# Mutational analysis of a minibinder against a Bacillus lipoprotein

The target is the small peptidoglycan-associated lipoprotein of Bacillus, or possibly one domain of it. Its binding site comprises the face of a helix, neighbouring strands and an acidic loop.

Target sequence: MYKVVFLLSSSLLLLTSCQFGNSENDSKLTSLLEADALYISNEEDLMLENEYYNALIEVKRLYPEDLEEVIVLSNEDIVSIEKELLVKTYPTLLLIDRNEIIAKIEGQNEKTTIINKISDYIETK

The starting design is a helical minibinder of 74 residues: SLSPPEAALKDLVRDLYENADRAAVMAKIERSGLTPETVERIRRIVETEPNPDYRFTALLLFRQASKILKRQQQ

A model of the two together, with the target as the first chain:
Amino acid sequence: MYKVVFLLSSSLLLLTSCQFGNSENDSKLTSLLEADALYISNEEDLMLENEYYNALIEVKRLYPEDLEEVIVLSNEDIVSIEKELLVKTYPTLLLIDRNEIIAKIEGQNEKTTIINKISDYIETK
Amino acid sequence: SLSPPEAALKDLVRDLYENADRAAVMAKIERSGLTPETVERIRRIVETEPNPDYRFTALLLFRQASKILKRQQQ
């Protein structure tokens, strides 16, 4: 009698925990995918960030309408949704069109390489 | 300490946006003495700049200055 009630209570608790985690991550992912690009780095990448920051300033100047909203994040901001964002390497720049990740630039790159990749991408979408 | 005033930092942000010479801007800030007050002034520029492109440029400057300041305090 008492043992059956205990088992039912335990099962109910597990179900409620799963629901809350998914809802928060879905809202965060949906909000981020409304931007035009996401730039994600960590504190260990300061030297690599100069190439990306200089590239981002220049491409926003070149394509102000295509890159109207660029969100800048740390790895800590996206740890719960890394798999959904397809992020494995830092820094990472994700280009978004119509709520979908449509290009990724990651790791060590020179400014001109980053600009060329972004430009080629924007001009062919 | 002779931290750059907010108006001078706003000019540097506009110059950075138009000329993309980030290394020169950071060198100017570091020569003036990168302090918590300087980082706070850049943060206020991010919060109050009406031009979204200057605001984005200021945000990138704020992140870099914050990381450098954090490393100096360790």

None of the binders has been made or assayed, and all structures and outcomes are computed. In the starting model, the binder's helix 4 supplies most of the interface, with support from helices 1 and 2. Each variant is derived from, and compared with, the best design so far, termed the parent. Mutations always refer to the binder and are carried forward only where stated.

## 1. p.Ile42Leu

After p.Ile42Leu, the binder is predicted to lose affinity relative to the parent. Ile42, in helix 3, has no stable contact with the target, yet the leucine variant cannot be placed reliably on the site. The contacts do not explain this result.

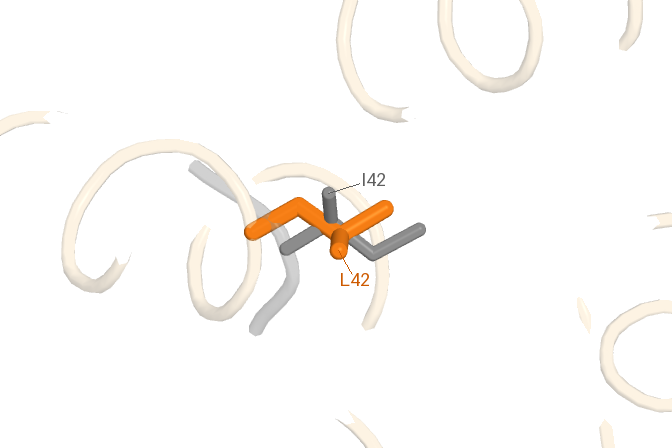
The p.Ile42Leu site, with the old side chain in gray and the new in orange; target residues, blue in other close-ups, are too distant to appear. Dashes in these pictures mark polar contacts in a single prediction; the discussion ignores those that don't recur across predictions.

## 2. p.Arg63Leu

Modelled with the target, the p.Arg63Leu variant appears to be a weaker binder. In helix 4, Arg63 rests against target Val72 and Leu73 and hydrogen-bonds to the latter's backbone. A leucine side chain cannot donate that bond, which may explain why the variant has no well-defined binding mode.

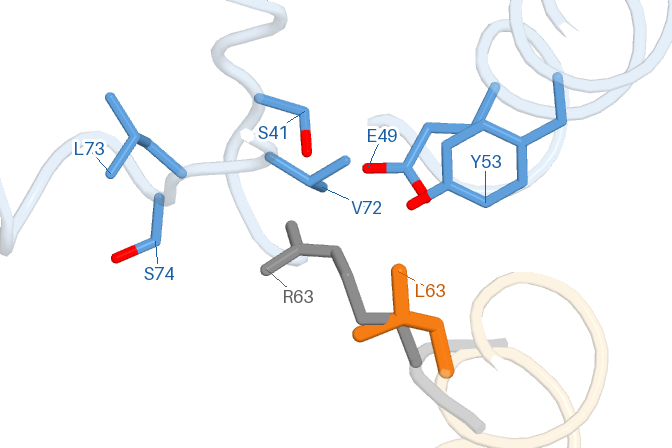
The p.Arg63Leu variant superposed on the parent's pose, beside target Tyr53, Val72 and Leu73.

## 3. p.Leu16Ile, p.Tyr17Asp and p.Lys70Arg

Combining p.Leu16Ile, p.Tyr17Asp and p.Lys70Arg is likely a major setback. In the parent's helix 1, Leu16 meets target Ile57, while Tyr17 lies against target Arg61 and forms a backbone hydrogen bond with it. Lys70, in helix 4, pairs with target Glu43. The variant yields no dependable complex. Exchanging an aromatic ring for a short carboxylate plausibly removes useful packing, but the three effects cannot be separated.

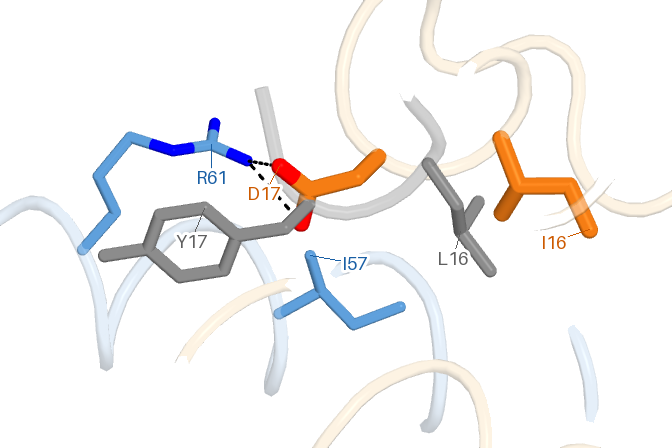
The p.Tyr17Asp and p.Leu16Ile mutations, with target Ile57 and Arg61.

## 4. p.Ala20Met

The p.Ala20Met mutation is expected to leave binding essentially unchanged. Ala20, in a binder loop, only grazes target Asn54 and Arg61, whereas methionine lies against target Ile57 and Glu58. Binder Tyr17 replaces Leu16 on target Ile57, and binder Ile68 reaches target Leu46. Packing thus seems to be redistributed without net benefit.

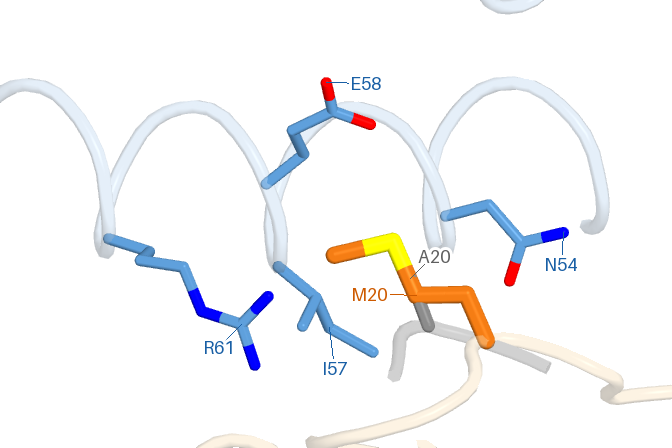
The p.Ala20Met mutation among target Asn54, Ile57, Glu58 and Arg61.

## 5. p.Arg63Ser

As for p.Arg63Ser, the prediction is looser binding. Serine is polar but probably too short to reach the backbone of target Leu73 or cover Val72 as arginine does, and the binder's placement becomes uncertain. Together with the leucine result, this suggests that the position benefits from both length and polarity.

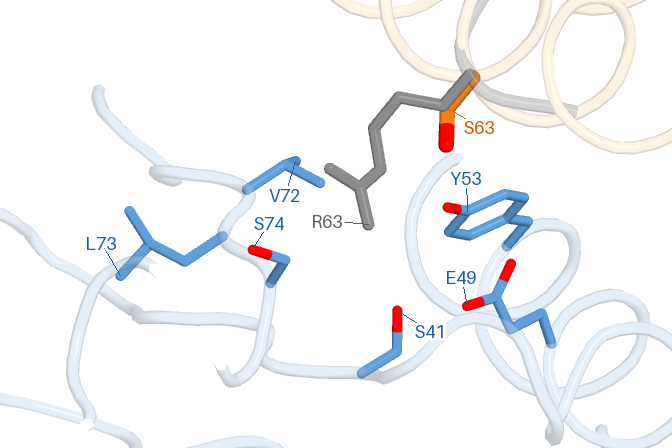
The p.Arg63Ser variant overlaid on the parent's pose, near target Tyr53, Val72 and Leu73.

## 6. p.Asp15Glu, p.Tyr17Trp and p.Thr57Ala

Compared with the parent, the variant carrying p.Asp15Glu, p.Tyr17Trp and p.Thr57Ala ranks higher for predicted binding. Where Tyr17 engages only target Arg61, Trp17 spreads across target Ile57, Lys60 and Arg61. Binder position 15 remains without a stable contact, and position 57 gives up a marginal one with target Ile57. Elsewhere, binder Glu18 gains a salt bridge to target Arg61, Ala20 meets target Glu58, and Arg22 hydrogen-bonds to target Asn50.

The broad indole plausibly suits the aliphatic stems of lysine and arginine, although its contribution is not isolated. All three mutations are carried forward.

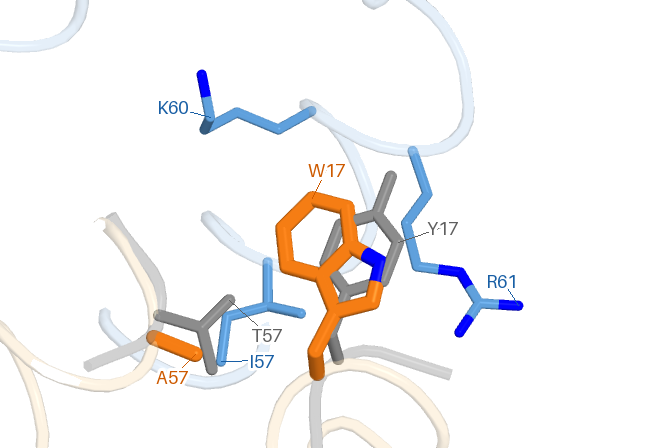
The p.Tyr17Trp and p.Thr57Ala mutations, with target Ile57, Lys60 and Arg61.

## 7. p.Glu18Ala, p.Asp21Ser and p.Ile68Trp

After p.Glu18Ala, p.Asp21Ser and p.Ile68Trp, a large loss of affinity is predicted. Alanine cannot maintain Glu18's salt bridge to target Arg61. In the parent, loop residue Asp21 merely brushes target Asn54, as Ile68 in helix 4 does target Leu46. Lost charges or added bulk could be responsible, but without a reliable model of the complex the cause remains open.

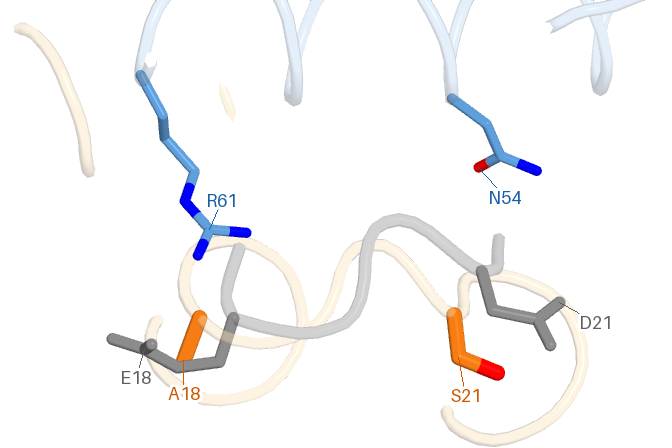
The p.Glu18Ala and p.Asp21Ser mutations beside target Asn54 and Arg61.

## 8. p.Lys67Val

The modelled p.Lys67Val variant appears to be a much stronger binder. Lys67, in helix 4, forms salt bridges with target Glu43 and Glu49 and touches target Leu46. Valine retains only packing against Glu43, but binder Ile68 now settles onto Leu46. Exposed salt bridges often repay little of their desolvation cost, and a compact nonpolar residue may let the helix seat better. The mutation is carried forward.

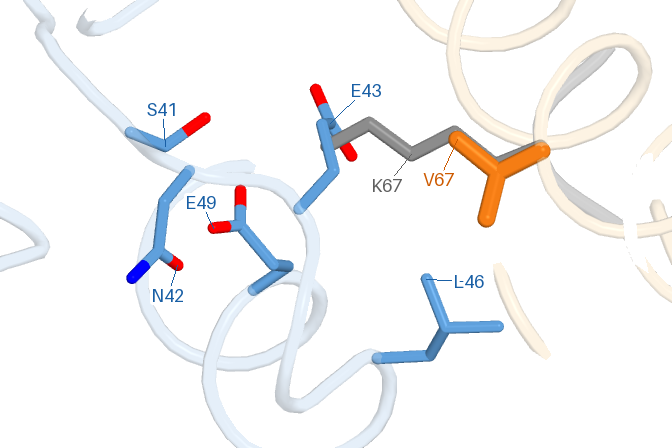
The p.Lys67Val mutation facing target Glu43, Leu46 and Glu49.

## 9. p.Leu16Gln

The p.Leu16Gln mutation is likely a setback. Leucine fits against target Ile57, whereas glutamine scarcely contacts it. A polar amide is presumably a poor partner for this hydrocarbon surface, and a new contact between binder Leu60 and target Val72 does not appear to compensate.

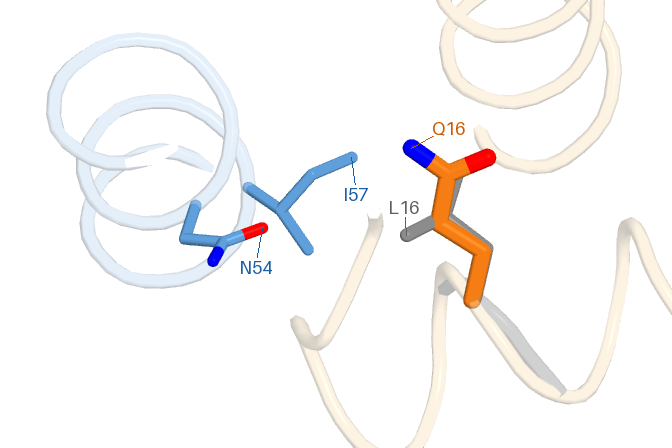
The p.Leu16Gln mutation, with target Asn54 and Ile57.

## 10. p.Arg71Leu

The p.Arg71Leu mutation makes predicted binding far worse. Near the end of helix 4, Arg71 hydrogen-bonds to the backbone of target Glu43 and Glu44 and leans on target Leu46. Leucine keeps none of these interactions, and binder Gln64 also loses its hydrogen bond to target Asn50. This end of the helix seems to lose an anchor.

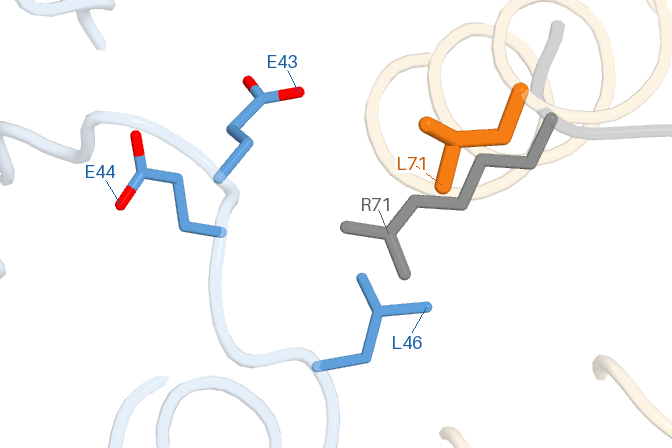
The p.Arg71Leu mutation near target Glu43, Glu44 and Leu46.

## 11. p.Ala20Tyr

With p.Ala20Tyr, the binder is expected to hold the target much more loosely. In the present parent, Ala20 sits against target Ile57 and Glu58 and makes a backbone hydrogen bond with target Asn54. The variant adopts no trustworthy orientation. Since flexible methionine is tolerated in an earlier parent, the difficulty may lie in accommodating a rigid ring.

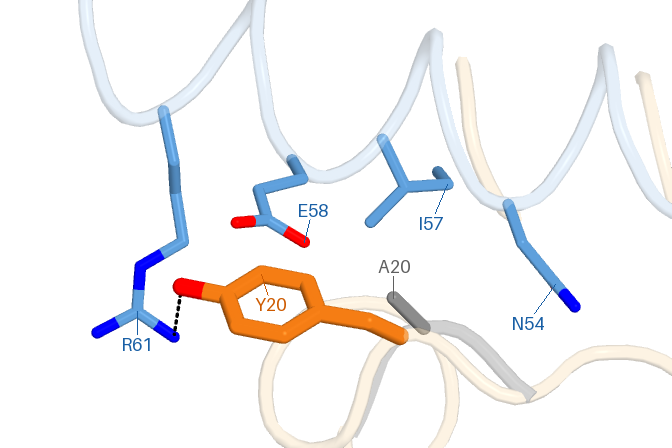
The p.Ala20Tyr mutation among target Asn54, Ile57, Glu58 and Arg61.

## 12. p.Leu60Tyr

Set against the parent, p.Leu60Tyr ranks far lower for computed binding. Leu60, in helix 4, spans target Tyr53 and Ile57, but tyrosine retains only Tyr53. Binder Leu16 and Ala20 also leave target Ile57, and Ala20 loses its bond to target Asn54. Although binder Asp53 and Arg55 gain salt bridges to target Lys60 and Glu69, respectively, the larger ring probably wedges the central interface apart.

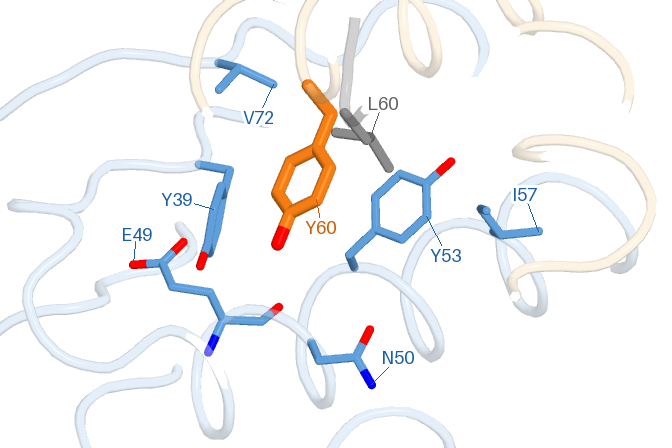
The p.Leu60Tyr mutation, with target Tyr53, Ile57 and Val72.

## 13. p.Arg22Met

After p.Arg22Met, the binder is predicted to gain affinity. This helix 2 position keeps its packing against target Tyr53 and its backbone hydrogen bond with target Asn54, while the hydrogen bond to target Asn50 becomes a packing contact. Methionine may cover the aromatic ring without the cost of partly burying a charge. The mutation is carried forward.

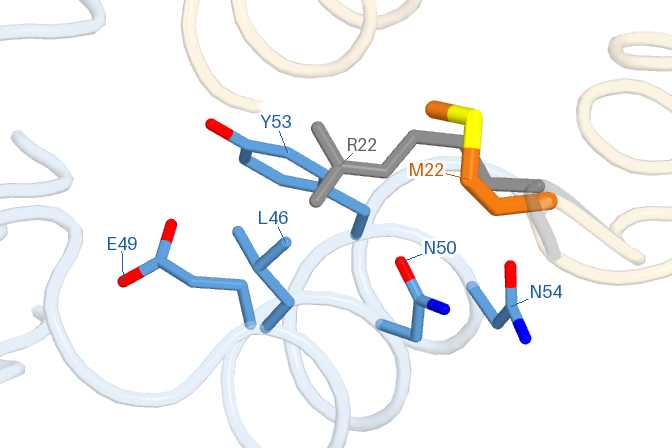
The p.Arg22Met mutation beside target Asn50, Tyr53 and Asn54.

## 14. p.Ala20Tyr, p.Leu60Asp and p.Arg71Pro

In the modelled complex, p.Ala20Tyr, p.Leu60Asp and p.Arg71Pro together give a seemingly much weaker binder. Tyr20 keeps target Ile57 but loses Asn54 and Glu58; Asp60 keeps target Tyr53 but loses Ile57 and Val72; and Pro71 releases the acidic loop and target Leu46. The binder shifts, and its Leu16 and Met22 lose their packing. A charge amid nonpolar residues and a proline in a helix probably add to the penalty of p.Ala20Tyr, the only one of these mutations also examined alone.

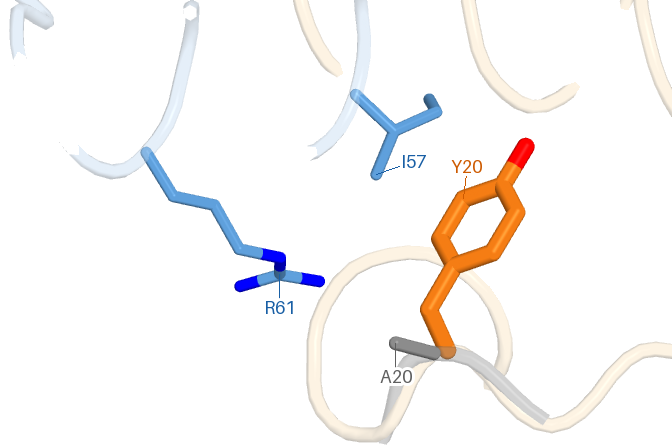
The p.Ala20Tyr site near target Ile57 and Arg61, with the parent superposed on the new pose.

## 15. p.Leu2Gly

The p.Leu2Gly mutation is likely neutral. Neither residue makes a lasting contact with the target from the binder's N-terminal loop, so removing the side chain apparently costs the interface little.

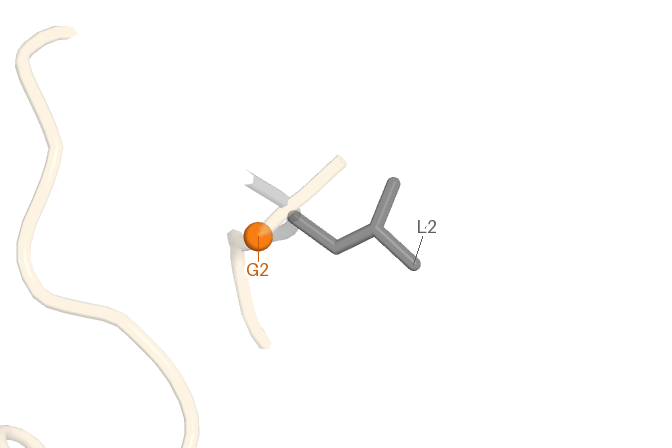
The p.Leu2Gly site, with no target residue near enough to show.

## 16. p.Leu16Pro, p.Arg63Asp and p.Gln64Leu

Together, p.Leu16Pro, p.Arg63Asp and p.Gln64Leu make predicted binding much worse. The binder moves, and position 16 trades packing against target Ile57 for a backbone hydrogen bond with target Tyr53. Asp63 still touches target Val72 but lacks arginine's links to target Glu43, Tyr53 and Leu73. Leu64 meets target Tyr39, Tyr53 and Val72 in place of glutamine's bond to Asn50. Proline may distort helix 1, and the acidic loop may repel aspartate, but neither effect is isolated.

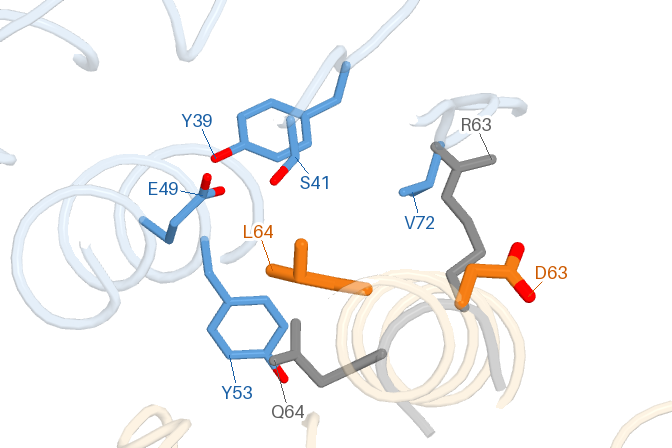
The p.Arg63Asp and p.Gln64Leu sites near target Tyr39, Tyr53 and Val72, with the parent overlaid on the new pose.

## 17. p.Arg71Phe

For p.Arg71Phe, computed binding is about the same as the parent's. Phenylalanine forfeits the hydrogen bonds to the backbone of target Glu43 and Glu44 but preserves contact with target Leu46. Leucine and proline at this position both lose that contact, suggesting that reaching Leu46 matters more than retaining the bonds.

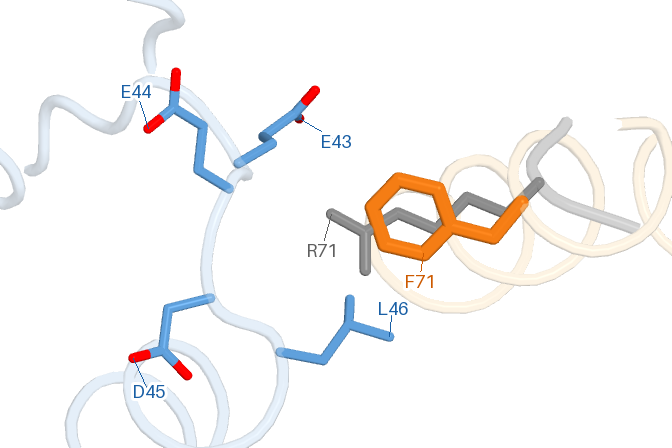
The p.Arg71Phe mutation, with target Glu43, Glu44, Asp45 and Leu46.

## 18. p.Ala8Phe, p.Leu60Ile and p.Arg63Lys

The variant combining p.Ala8Phe, p.Leu60Ile and p.Arg63Lys ranks roughly level with the parent for predicted binding. Position 8, in helix 1, stays outside the interface. Ile60 retains target Tyr53 and Ile57 but loses Val72, while Lys63 retains only target Val72. Binder Gln64 gains a hydrogen bond to the backbone of target Leu46. Preserving aliphatic character at 60 and a long cation at 63 may suffice, although opposing effects could be hidden.

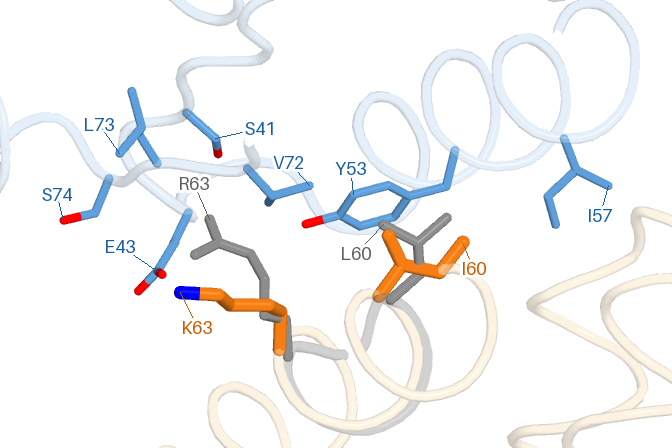
The p.Arg63Lys and p.Leu60Ile mutations facing target Glu43, Tyr53, Ile57, Val72 and Leu73.

## 19. p.Glu18Gln

After p.Glu18Gln, affinity is expected to remain on a par with the parent's. The salt bridge from helix 1 to target Arg61 gives way to a glancing contact, implying that this charge pair contributes little overall.

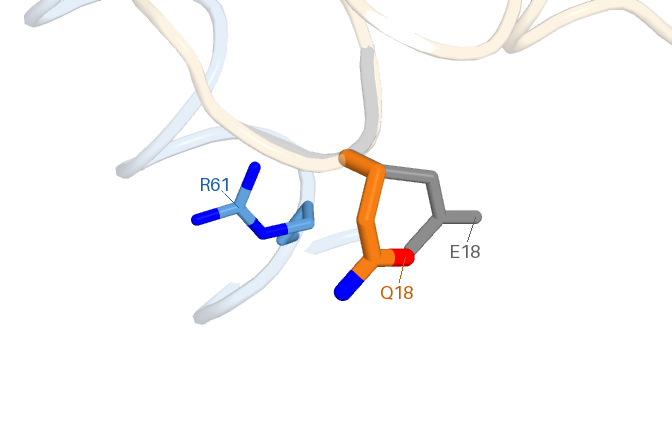
The p.Glu18Gln mutation beside target Arg61.

## The resulting design and the target's preferences

The best design is variant 13, which carries p.Asp15Glu, p.Tyr17Trp, p.Arg22Met, p.Thr57Ala and p.Lys67Val and is predicted to bind far better than the starting design.

Final sequence: SLSPPEAALKDLVRELWENADMAAVMAKIERSGLTPETVERIRRIVETEPNPDYRFAALLLFRQASVILKRQQQ

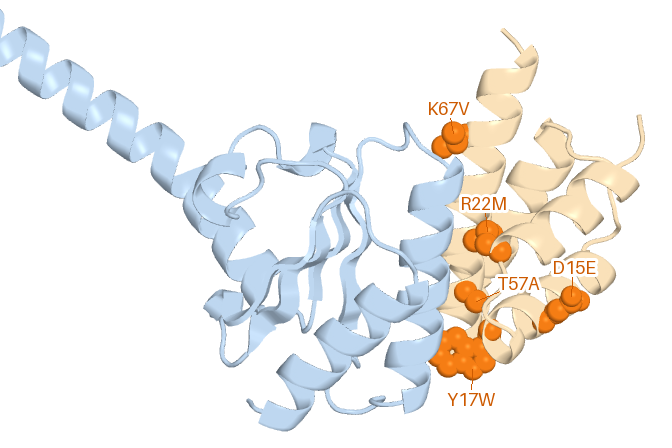
The final complex, with the target in pale blue, the binder in pale orange and side chains that differ from the start as orange spheres.

The predictions favor well-fitted nonpolar coverage of target Tyr53 and Ile57. On the binder, this means leucine at 16, methionine at 22 and a medium-sized aliphatic residue at 60, probably assisted by tryptophan at 17. Alanine at 20 suits the loop's close approach. Binder Phe56 and Leu59 extend the packing to target Val70 and Val72, and Gln64 bonds to target Asn50, though none is varied alone.

Toward the acidic loop, the models favor a long, positive side chain at binder position 63, compact valine at 67, and arginine or phenylalanine at 71 to reach target Leu46. They disfavor tyrosine at 20 or 60, glutamine at 16, shorter neutral residues at 63, and leucine at 71 or, for unclear reasons, 42. Helical prolines and aspartates at packing positions are also suspect, though seen only in combinations. The salt bridges from positions 18 and 67 appear dispensable, suggesting that close packing deserves priority over additional charge pairs.